# Nanobody design against a prolyl 4-hydroxylase domain protein

Target, a gammaproteobacterial prolyl 4-hydroxylase alpha subunit Fe(2+) 2OG dioxygenase domain-containing protein (possibly a single domain of it): MLELPQALRELLHAELQPLVEAWAGDYLVPTYVYGIREYLRGSILKMHRDRVETHIASVILNVDQQGVRTPWPLFMHDHQFRTHAVLLEPGEMLFYEGARLLHGRPEPFDGERYANVFVHYKCL

Starting nanobody (VHH): QVQLQESGGGLVQAGGSLRLSCVASGRTSNSYGDVWFRQAPGKERKFVAAILATITRYAESVKGRFTISRDNAKNTVHLQMNSLKPEDTAVYYCHSVDLLTIEEYWGKGTQVTVSS

Predicted structure:
Amino acid sequence: MLELPQALRELLHAELQPLVEAWAGDYLVPTYVYGIREYLRGSILKMHRDRVETHIASVILNVDQQGVRTPWPLFMHDHQFRTHAVLLEPGEMLFYEGARLLHGRPEPFDGERYANVFVHYKCL
Amino acid sequence: QVQLQESGGGLVQAGGSLRLSCVASGRTSNSYGDVWFRQAPGKERKFVAAILATITRYAESVKGRFTISRDNAKNTVHLQMNSLKPEDTAVYYCHSVDLLTIEEYWGKGTQVTVSS
């Protein structure tokens, strides 16, 4: 996967880090900014957990949505195994424990384009 | 094919203001990150400000004086520069990155000269 240029990687990691640390209650170290993840009509993301070594705390930033006919939630378990549906609009963010909690988008996307950036941190 | 056109540069007295614009043509989505760089004579090109979605970041030397903003309807990125100083004199470059493909685009630059 190609990496974003340094100026944009620094924008994401540095501006989000204090927010994620406050949410997590711990000091964190940046690990990855994956490039944009784009989803097209019919896309699904199976329920999964992320890698524990690099994905202790994560942020989804919704960048763009086009032609969305039906809301496309992220489903996420809580620590009591209940499932929550989360909706984001462009510019909104979700902080989550992707290595600990099952999450995904098992319903097919009914729209033209849905785009996120993912930012990841580990403890240290 | 994405092309970037900068405008708004010029000569201004110290303490004055300028507003730079960067108009992108050929974009088909809002999935871009945008950056302003500047290069003073005899110096390296340096980061000024960046915007991605609603998140912004500034070089320490311009915080509180410069504001980056983006108008998606017009495919335009702005840099509002207030309280200008002679050390802000440089060629200012617009830089845009397609977040999906990581393709990078640069404008040709616009000169800003701040006289004391």
């Amino acid at each position: 996967m190609l990496e974003l240029p340094q100026a944009l990687r620094e924008l994401l990691h540095a501006e989000l880090q204090p927010l994620v640390e406050a949410w997590a209650g711990d000091y964190l170290v940046p690990t990855y900014v994956y490039g944009i993840r784009e989803y097209l009509r019919g896309s699904i993301l199976k329920m999964h957990r992320d890698r524990v070594e690099t994905h202790i705390a994560s942020v989804i930033l919704n960048v763009d949505q086009q032609g969305v006919r039906t809301p496309w939630p992220l489903f996420m378990h809580d620590h009591q195994f209940r499932t929550h549906a989360v909706l984001l609009e462009p510019g909104e963010m979700l902080f989550y424990e992707g290595a600990r909690l099952l999450h995904g988008r098992p319903e097919p996307f009914d729209g033209e384009r849905y785009a996120n950036v993912f930012v990841h941190y580990k403890c240290l | 094919q994405v092309q970037l056109q900068e405008s708004g540069g010029g000569l201004v007295q110290a303490g004055g203001s300028l507003r730079l614009s960067c108009v992108a043509s050929g974009r088909t989505s809002n999935s871009y990150g945008d950056v302003w760089f500047r290069q003073a004579p005899g110096k390296e090109r340096k980061f000024v400000a960046a915007i991605l979605a609603t998140i912004t970041r500034y070089a320490e030397s311009v915080k509180g004086r410069f504001t980056i903003s983006r108008d998606n309807a017009k495919n335009t990125v702005h840099l509002q520069m207030n309280s200008l100083k002679p050390e802000d004199t440089a060629v200012y470059y617009c830089h845009s990155v397609d977040l999906l493909t990581i393709e990078e685009y640069w404008g040709k630059g616009t000169q800003v000269t701040v006289s004391s």

The target site comprises an N-terminal loop (Leu2 to Pro5), a leucine-rich helix (Ala7 to Leu16) and strands bearing Ile36, Glu38, Leu61 to Gln66, Gly91, Met93 and Arg113. Numbering is sequential along each chain.

All structures and binding outcomes here are computed, not measured. Each round makes replacements in the reference, the best binder so far.

## Round 1

p.Thr101Met changes a CDR3 threonine that only grazes target Leu2. It is expected to weaken binding sharply. The variant cannot be placed reliably, and so slight a contact does not explain the loss.

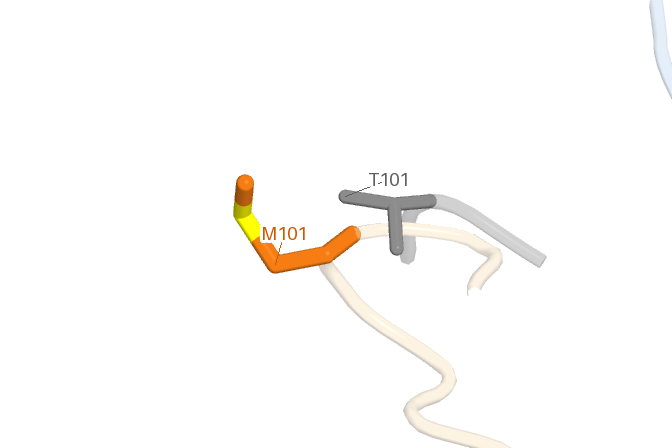
p.Thr101Met overlaid on the reference pose, old side chain gray and new orange, with no target residue (otherwise blue) close enough to draw. Each close-up shows one of several predicted models, with close polar atoms joined by dashes; only those that persist from model to model count as bonds in the text.

## Round 2

p.Leu99Met alters a CDR3 leucine resting against target Ile36. The binder ends up with better predicted binding and becomes the reference. Met99 keeps that contact, adds a backbone hydrogen bond to target Ile36 and reaches target Leu4, while CDR2 also gains contacts. A flexible hydrophobic chain may settle more easily here in this design.

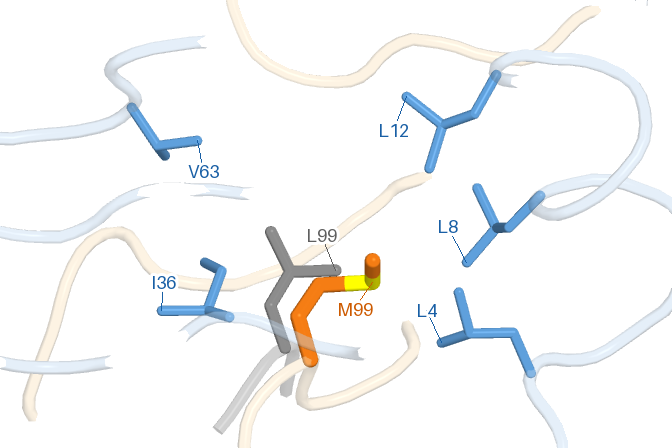
p.Leu99Met with target Leu4, Leu8, Leu12, Ile36 and Val63.

## Round 3

In p.Ser29Gln + p.Arg57Phe, the original CDR1 serine brushes target Arg113, while the CDR2 arginine lies along target Glu10 and Leu11 and forms a salt bridge with Glu15. Against the reference, the variant ranks far lower for predicted binding. Gln29 has no stable partner, and the binder shifts, with Phe57 against target Leu12, Glu15 and Leu16. The lost salt bridge may contribute, but neither replacement is tested alone.

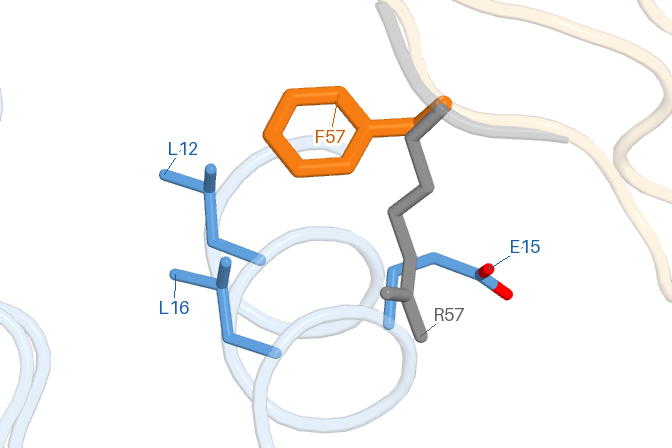
p.Arg57Phe with target Leu12, Glu15 and Leu16, the reference overlaid on the new pose.

## Round 4

p.Asn30Lys + p.Ile51Glu changes two lightly engaged residues, the first near target Val63, Asp64 and Gln66, the second near target Leu11. The pair weakens modelled binding. Lys30 finds no lasting contact, Glu51 stays marginal, and hydrogen bonds to target Arg113 and Gly91 disappear as one to Val63 forms. Either new charge could be unsettling its loop.

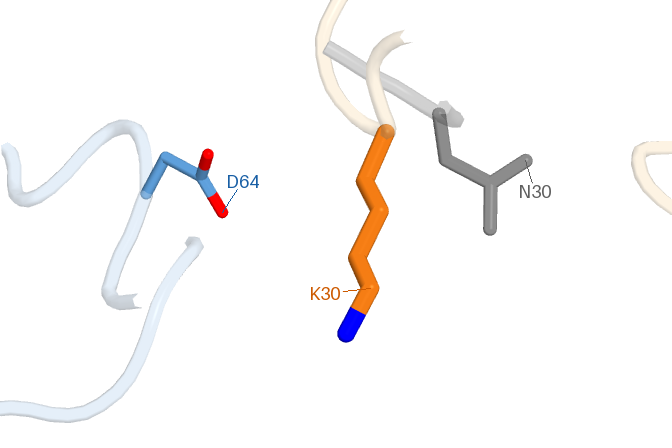
p.Asn30Lys with target Asp64, the reference overlaid on the new pose.

## Round 5

p.Ser29Arg + p.Thr56Arg replaces the serine bordering target Arg113 and a CDR2 threonine skimming target Leu11 and Glu15. The computed outcome is positive for binding, and both carry forward. Arg29 lies against target Arg113, which loses its hydrogen bond to binder Ser31, while Arg56 remains peripheral. Arginines can stack despite their like charges, which may help, though this round cannot apportion credit.

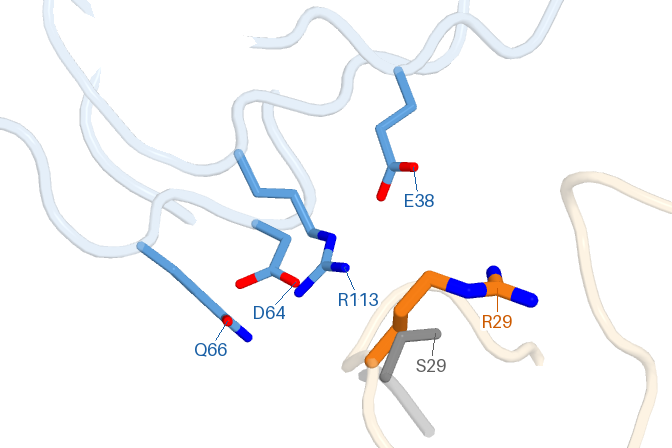
p.Ser29Arg with target Glu38, Asp64, Gln66 and Arg113.

## Round 6

p.Asn30Gln lengthens an asparagine that now hydrogen-bonds to target Asp64 through both backbone and side chain. It is expected to weaken binding greatly. Gln30 holds no persistent contact, probably because the extra methylene carries its amide out of position.

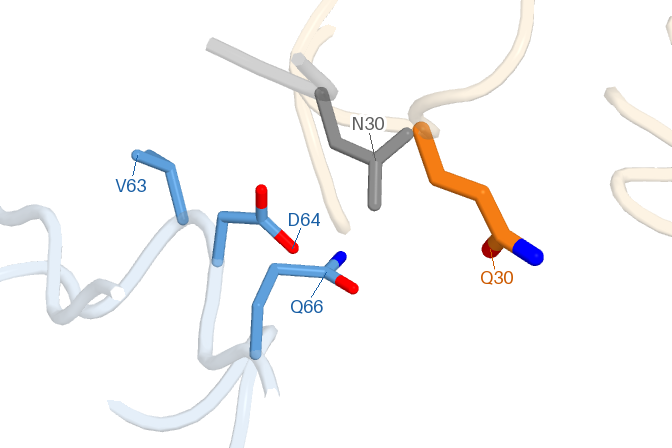
p.Asn30Gln with target Val63, Asp64 and Gln66.

## Round 7

p.Ile102Lys alters a CDR3 isoleucine lying against target Leu2 and Leu4. The binder ends up binding better in the prediction and becomes the reference. Lys102 keeps both contacts, binder Thr28 gains a backbone hydrogen bond to target Gln66, and binder Ile55 reaches target Leu16. Lysine's hydrocarbon stem plausibly preserves packing while its charge complements nearby target Glu3.

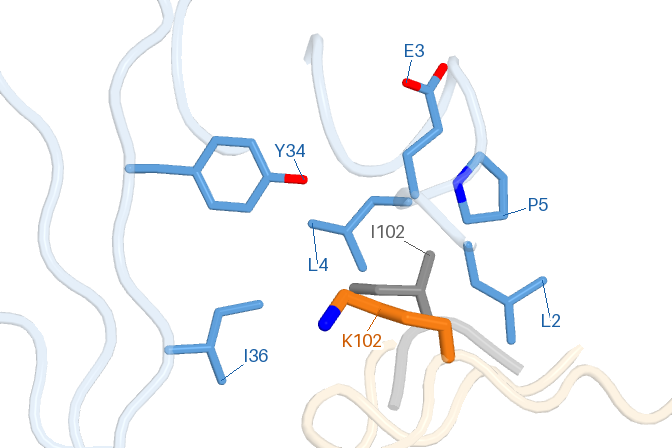
p.Ile102Lys with target Leu2 to Pro5, Tyr34 and Ile36.

## Round 8

p.Thr54Leu + p.Leu100Arg replaces a CDR2 threonine hydrogen-bonded to the backbone of target Gly91 and a CDR3 leucine contacting target Ile36 and Glu38. Compared with the reference, the variant ranks much lower for predicted binding. No dependable pose emerges. Losing the hydroxyl or bringing a charge beside target Ile36 could each be responsible.

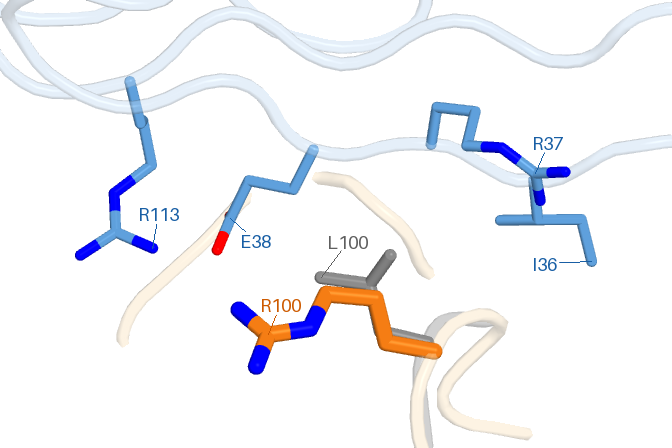
p.Leu100Arg overlaid on the reference pose, with target Ile36, Arg37, Glu38 and Arg113.

## Round 9

p.Met99Leu restores leucine where methionine touches target Leu4 and Ile36. It strengthens predicted binding and is kept. Leu99 holds the same partners, while binder Leu52 moves from target Leu61 and Val63 to Leu11 and Leu12. The contacts do not clearly explain this reversal of round 2, and the preference may depend on the intervening replacements.

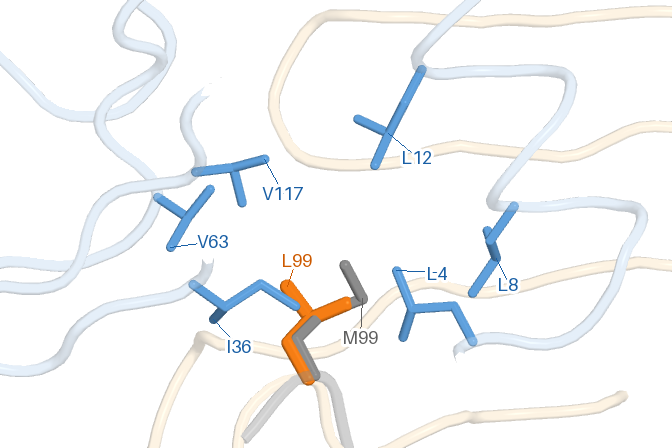
p.Met99Leu with target Leu4, Leu8, Leu12, Ile36, Val63 and Val117.

## Round 10

p.Asn30Tyr puts an aromatic ring in place of the amide bonded to target Asp64. The computed result is strongly negative for binding. The binder's placement becomes uncertain, likely because tyrosine cannot reproduce asparagine's close hydrogen bonding.

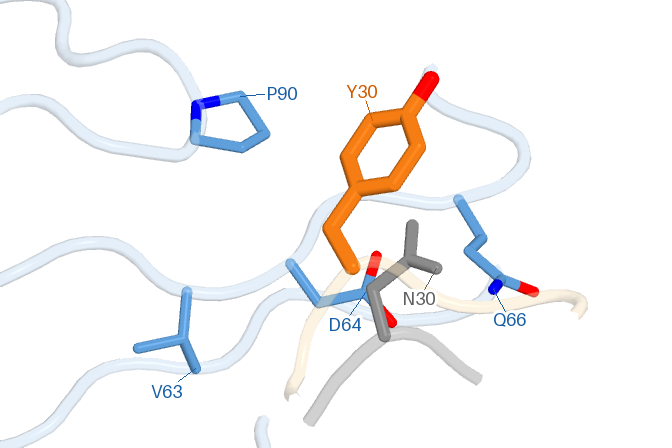
p.Asn30Tyr with target Val63, Asp64, Gln66 and Pro90.

## Round 11

p.Lys102Ile reverts a lysine now touching target Leu2, Glu3 and Leu4. It is expected to weaken binding. Ile102 retains the leucines but loses target Glu3, and binder Leu99 loses target Leu4. This agrees with round 7 and suggests that the charge is useful.

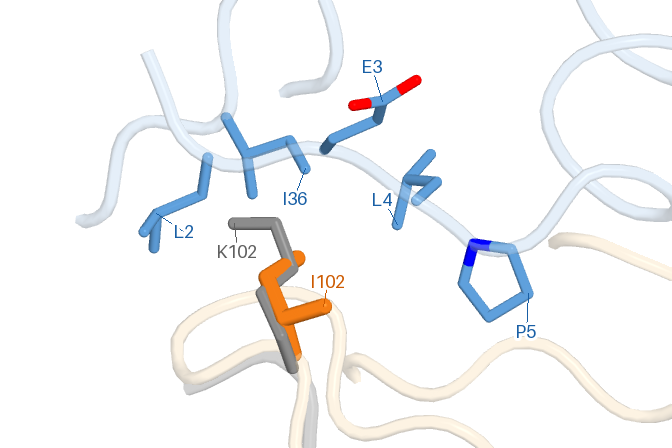
p.Lys102Ile with target Leu2 to Pro5 and Ile36.

## Round 12

p.Ser31Gly + p.Leu52Phe changes a serine loosely adjoining target Val63, Asp64 and Ala115, and a leucine seated against target Leu11 and Leu12. The binder ends up with far worse predicted binding. It adopts no convincing pose. Glycine may loosen CDR1, or phenylalanine may crowd the target helix.

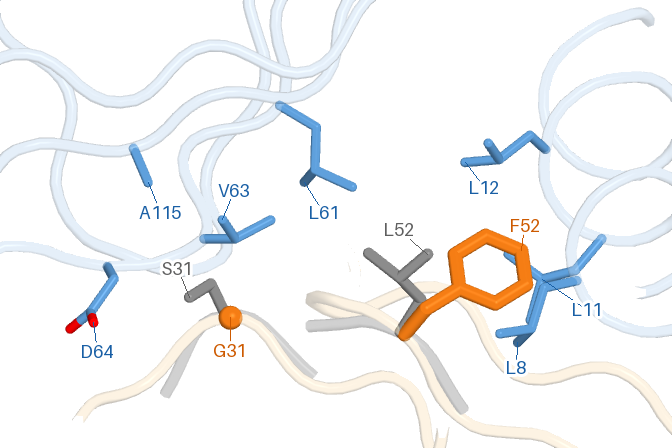
p.Ser31Gly + p.Leu52Phe overlaid on the reference pose, with target residues including Leu11, Leu12, Val63 and Asp64.

## Round 13

p.Arg56Thr reverts an arginine at the fringe of target Leu11 and Glu15. The variant ranks about level with the reference for predicted binding, and Arg56 stays. Thr56 is just as peripheral, which suggests that Arg29 supplies most of the gain in round 5.

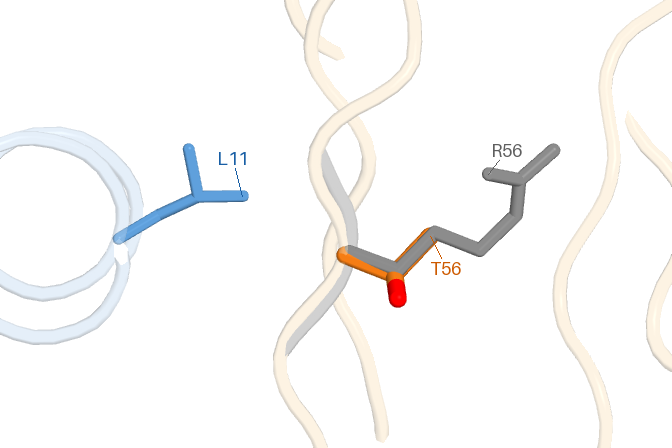
p.Arg56Thr with target Leu11.

## Round 14

p.Arg29Leu + p.Ile51Val replaces the arginine alongside target Arg113 and an isoleucine faintly touching target Leu8 and Leu11. The pair weakens modelled binding. Leu29 disengages, Val51 stays marginal, and CDR1 loses its backbone hydrogen bonds to target Asp64 and Gln66, although bonds to target Arg113 and Ile36 return. Arg29 may help position CDR1, but an effect of Val51 cannot be excluded.

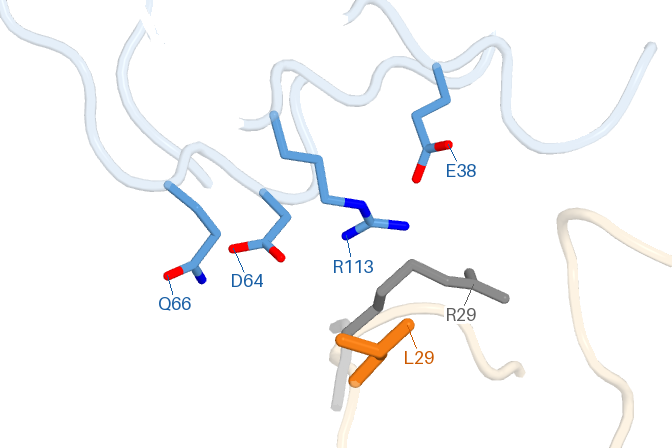
p.Arg29Leu with target Glu38, Asp64, Gln66 and Arg113.

## Round 15

p.Leu99Gln introduces an amide where leucine meets target Leu4 and Ile36. Against the reference, the computed outcome is heavily negative for binding. No reliable complex results, probably because this hydrophobic patch leaves a polar side chain without hydrogen-bond partners.

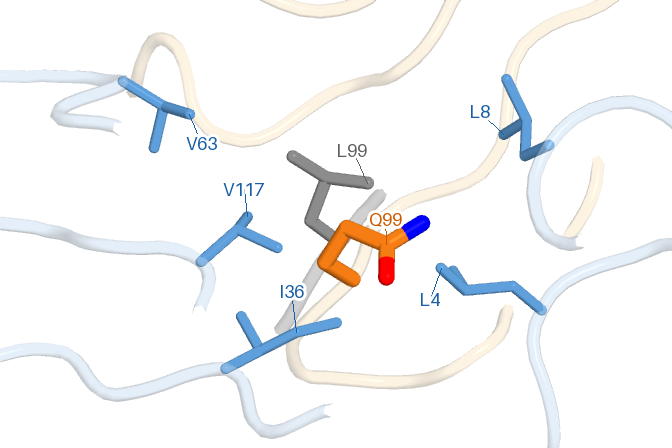
p.Leu99Gln overlaid on the reference pose, with target Leu4, Leu8, Ile36, Val63 and Val117.

## Round 16

p.Leu99Tyr swaps the same leucine, against target Leu4 and Ile36, for an aromatic residue. It is expected to weaken binding severely. The pose is again uncertain, and the rigid, hydroxyl-bearing ring may not fit a space that accepts leucine and methionine.

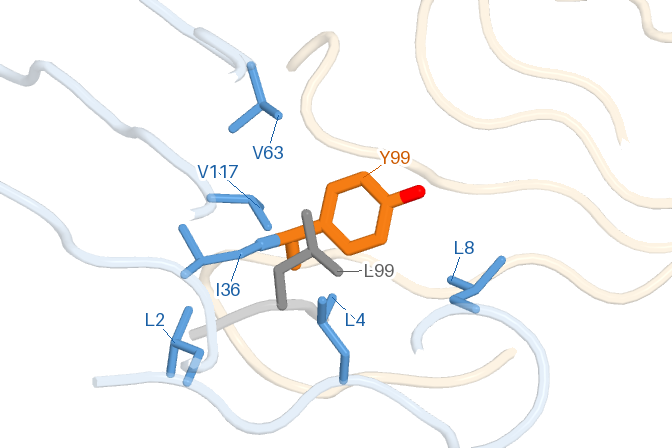
p.Leu99Tyr with target Leu2, Leu4, Leu8, Ile36, Val63 and Val117.

## What the target wants

The best design carries p.Ser29Arg + p.Thr56Arg + p.Ile102Lys. Its predicted binding is far better than the starting nanobody's, and its interface is modelled with confidence.

Final sequence: QVQLQESGGGLVQAGGSLRLSCVASGRTRNSYGDVWFRQAPGKERKFVAAILATIRRYAESVKGRFTISRDNAKNTVHLQMNSLKPEDTAVYYCHSVDLLTKEEYWGKGTQVTVSS

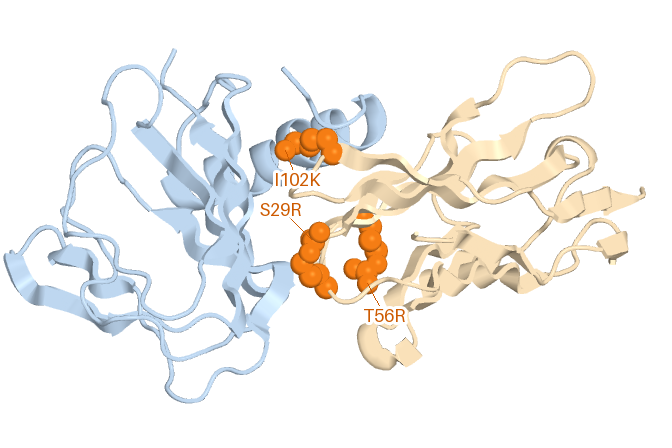
The final complex, target pale blue and binder pale orange, with side chains that differ from the start as orange spheres.

In CDR1, the predictions favor asparagine at binder position 30, hydrogen-bonded to target Asp64, and probably arginine at 29 beside target Arg113. In CDR3, they favor a medium-sized hydrophobic side chain at 99 against target Leu4 and Ile36, with leucine preferred in the final context, and lysine at 102 along target Leu2 to Leu4.

The favored design also covers the target helix with binder Val35, Phe47, Leu52, Ile55 and Val97. Binder Thr54 hydrogen-bonds to target Gly91, and binder Arg57 pairs with target Glu15. These residues are either untested or replaced only in pairs, so their individual importance is less certain. Binder position 56 accepts threonine or arginine.

The predictions argue against larger residues at binder position 30, glutamine or tyrosine at 99 and methionine at 101. More tentatively, they discourage phenylalanine at 52 or 57, losing the hydroxyl at 54, and adding charge at 51 or 100.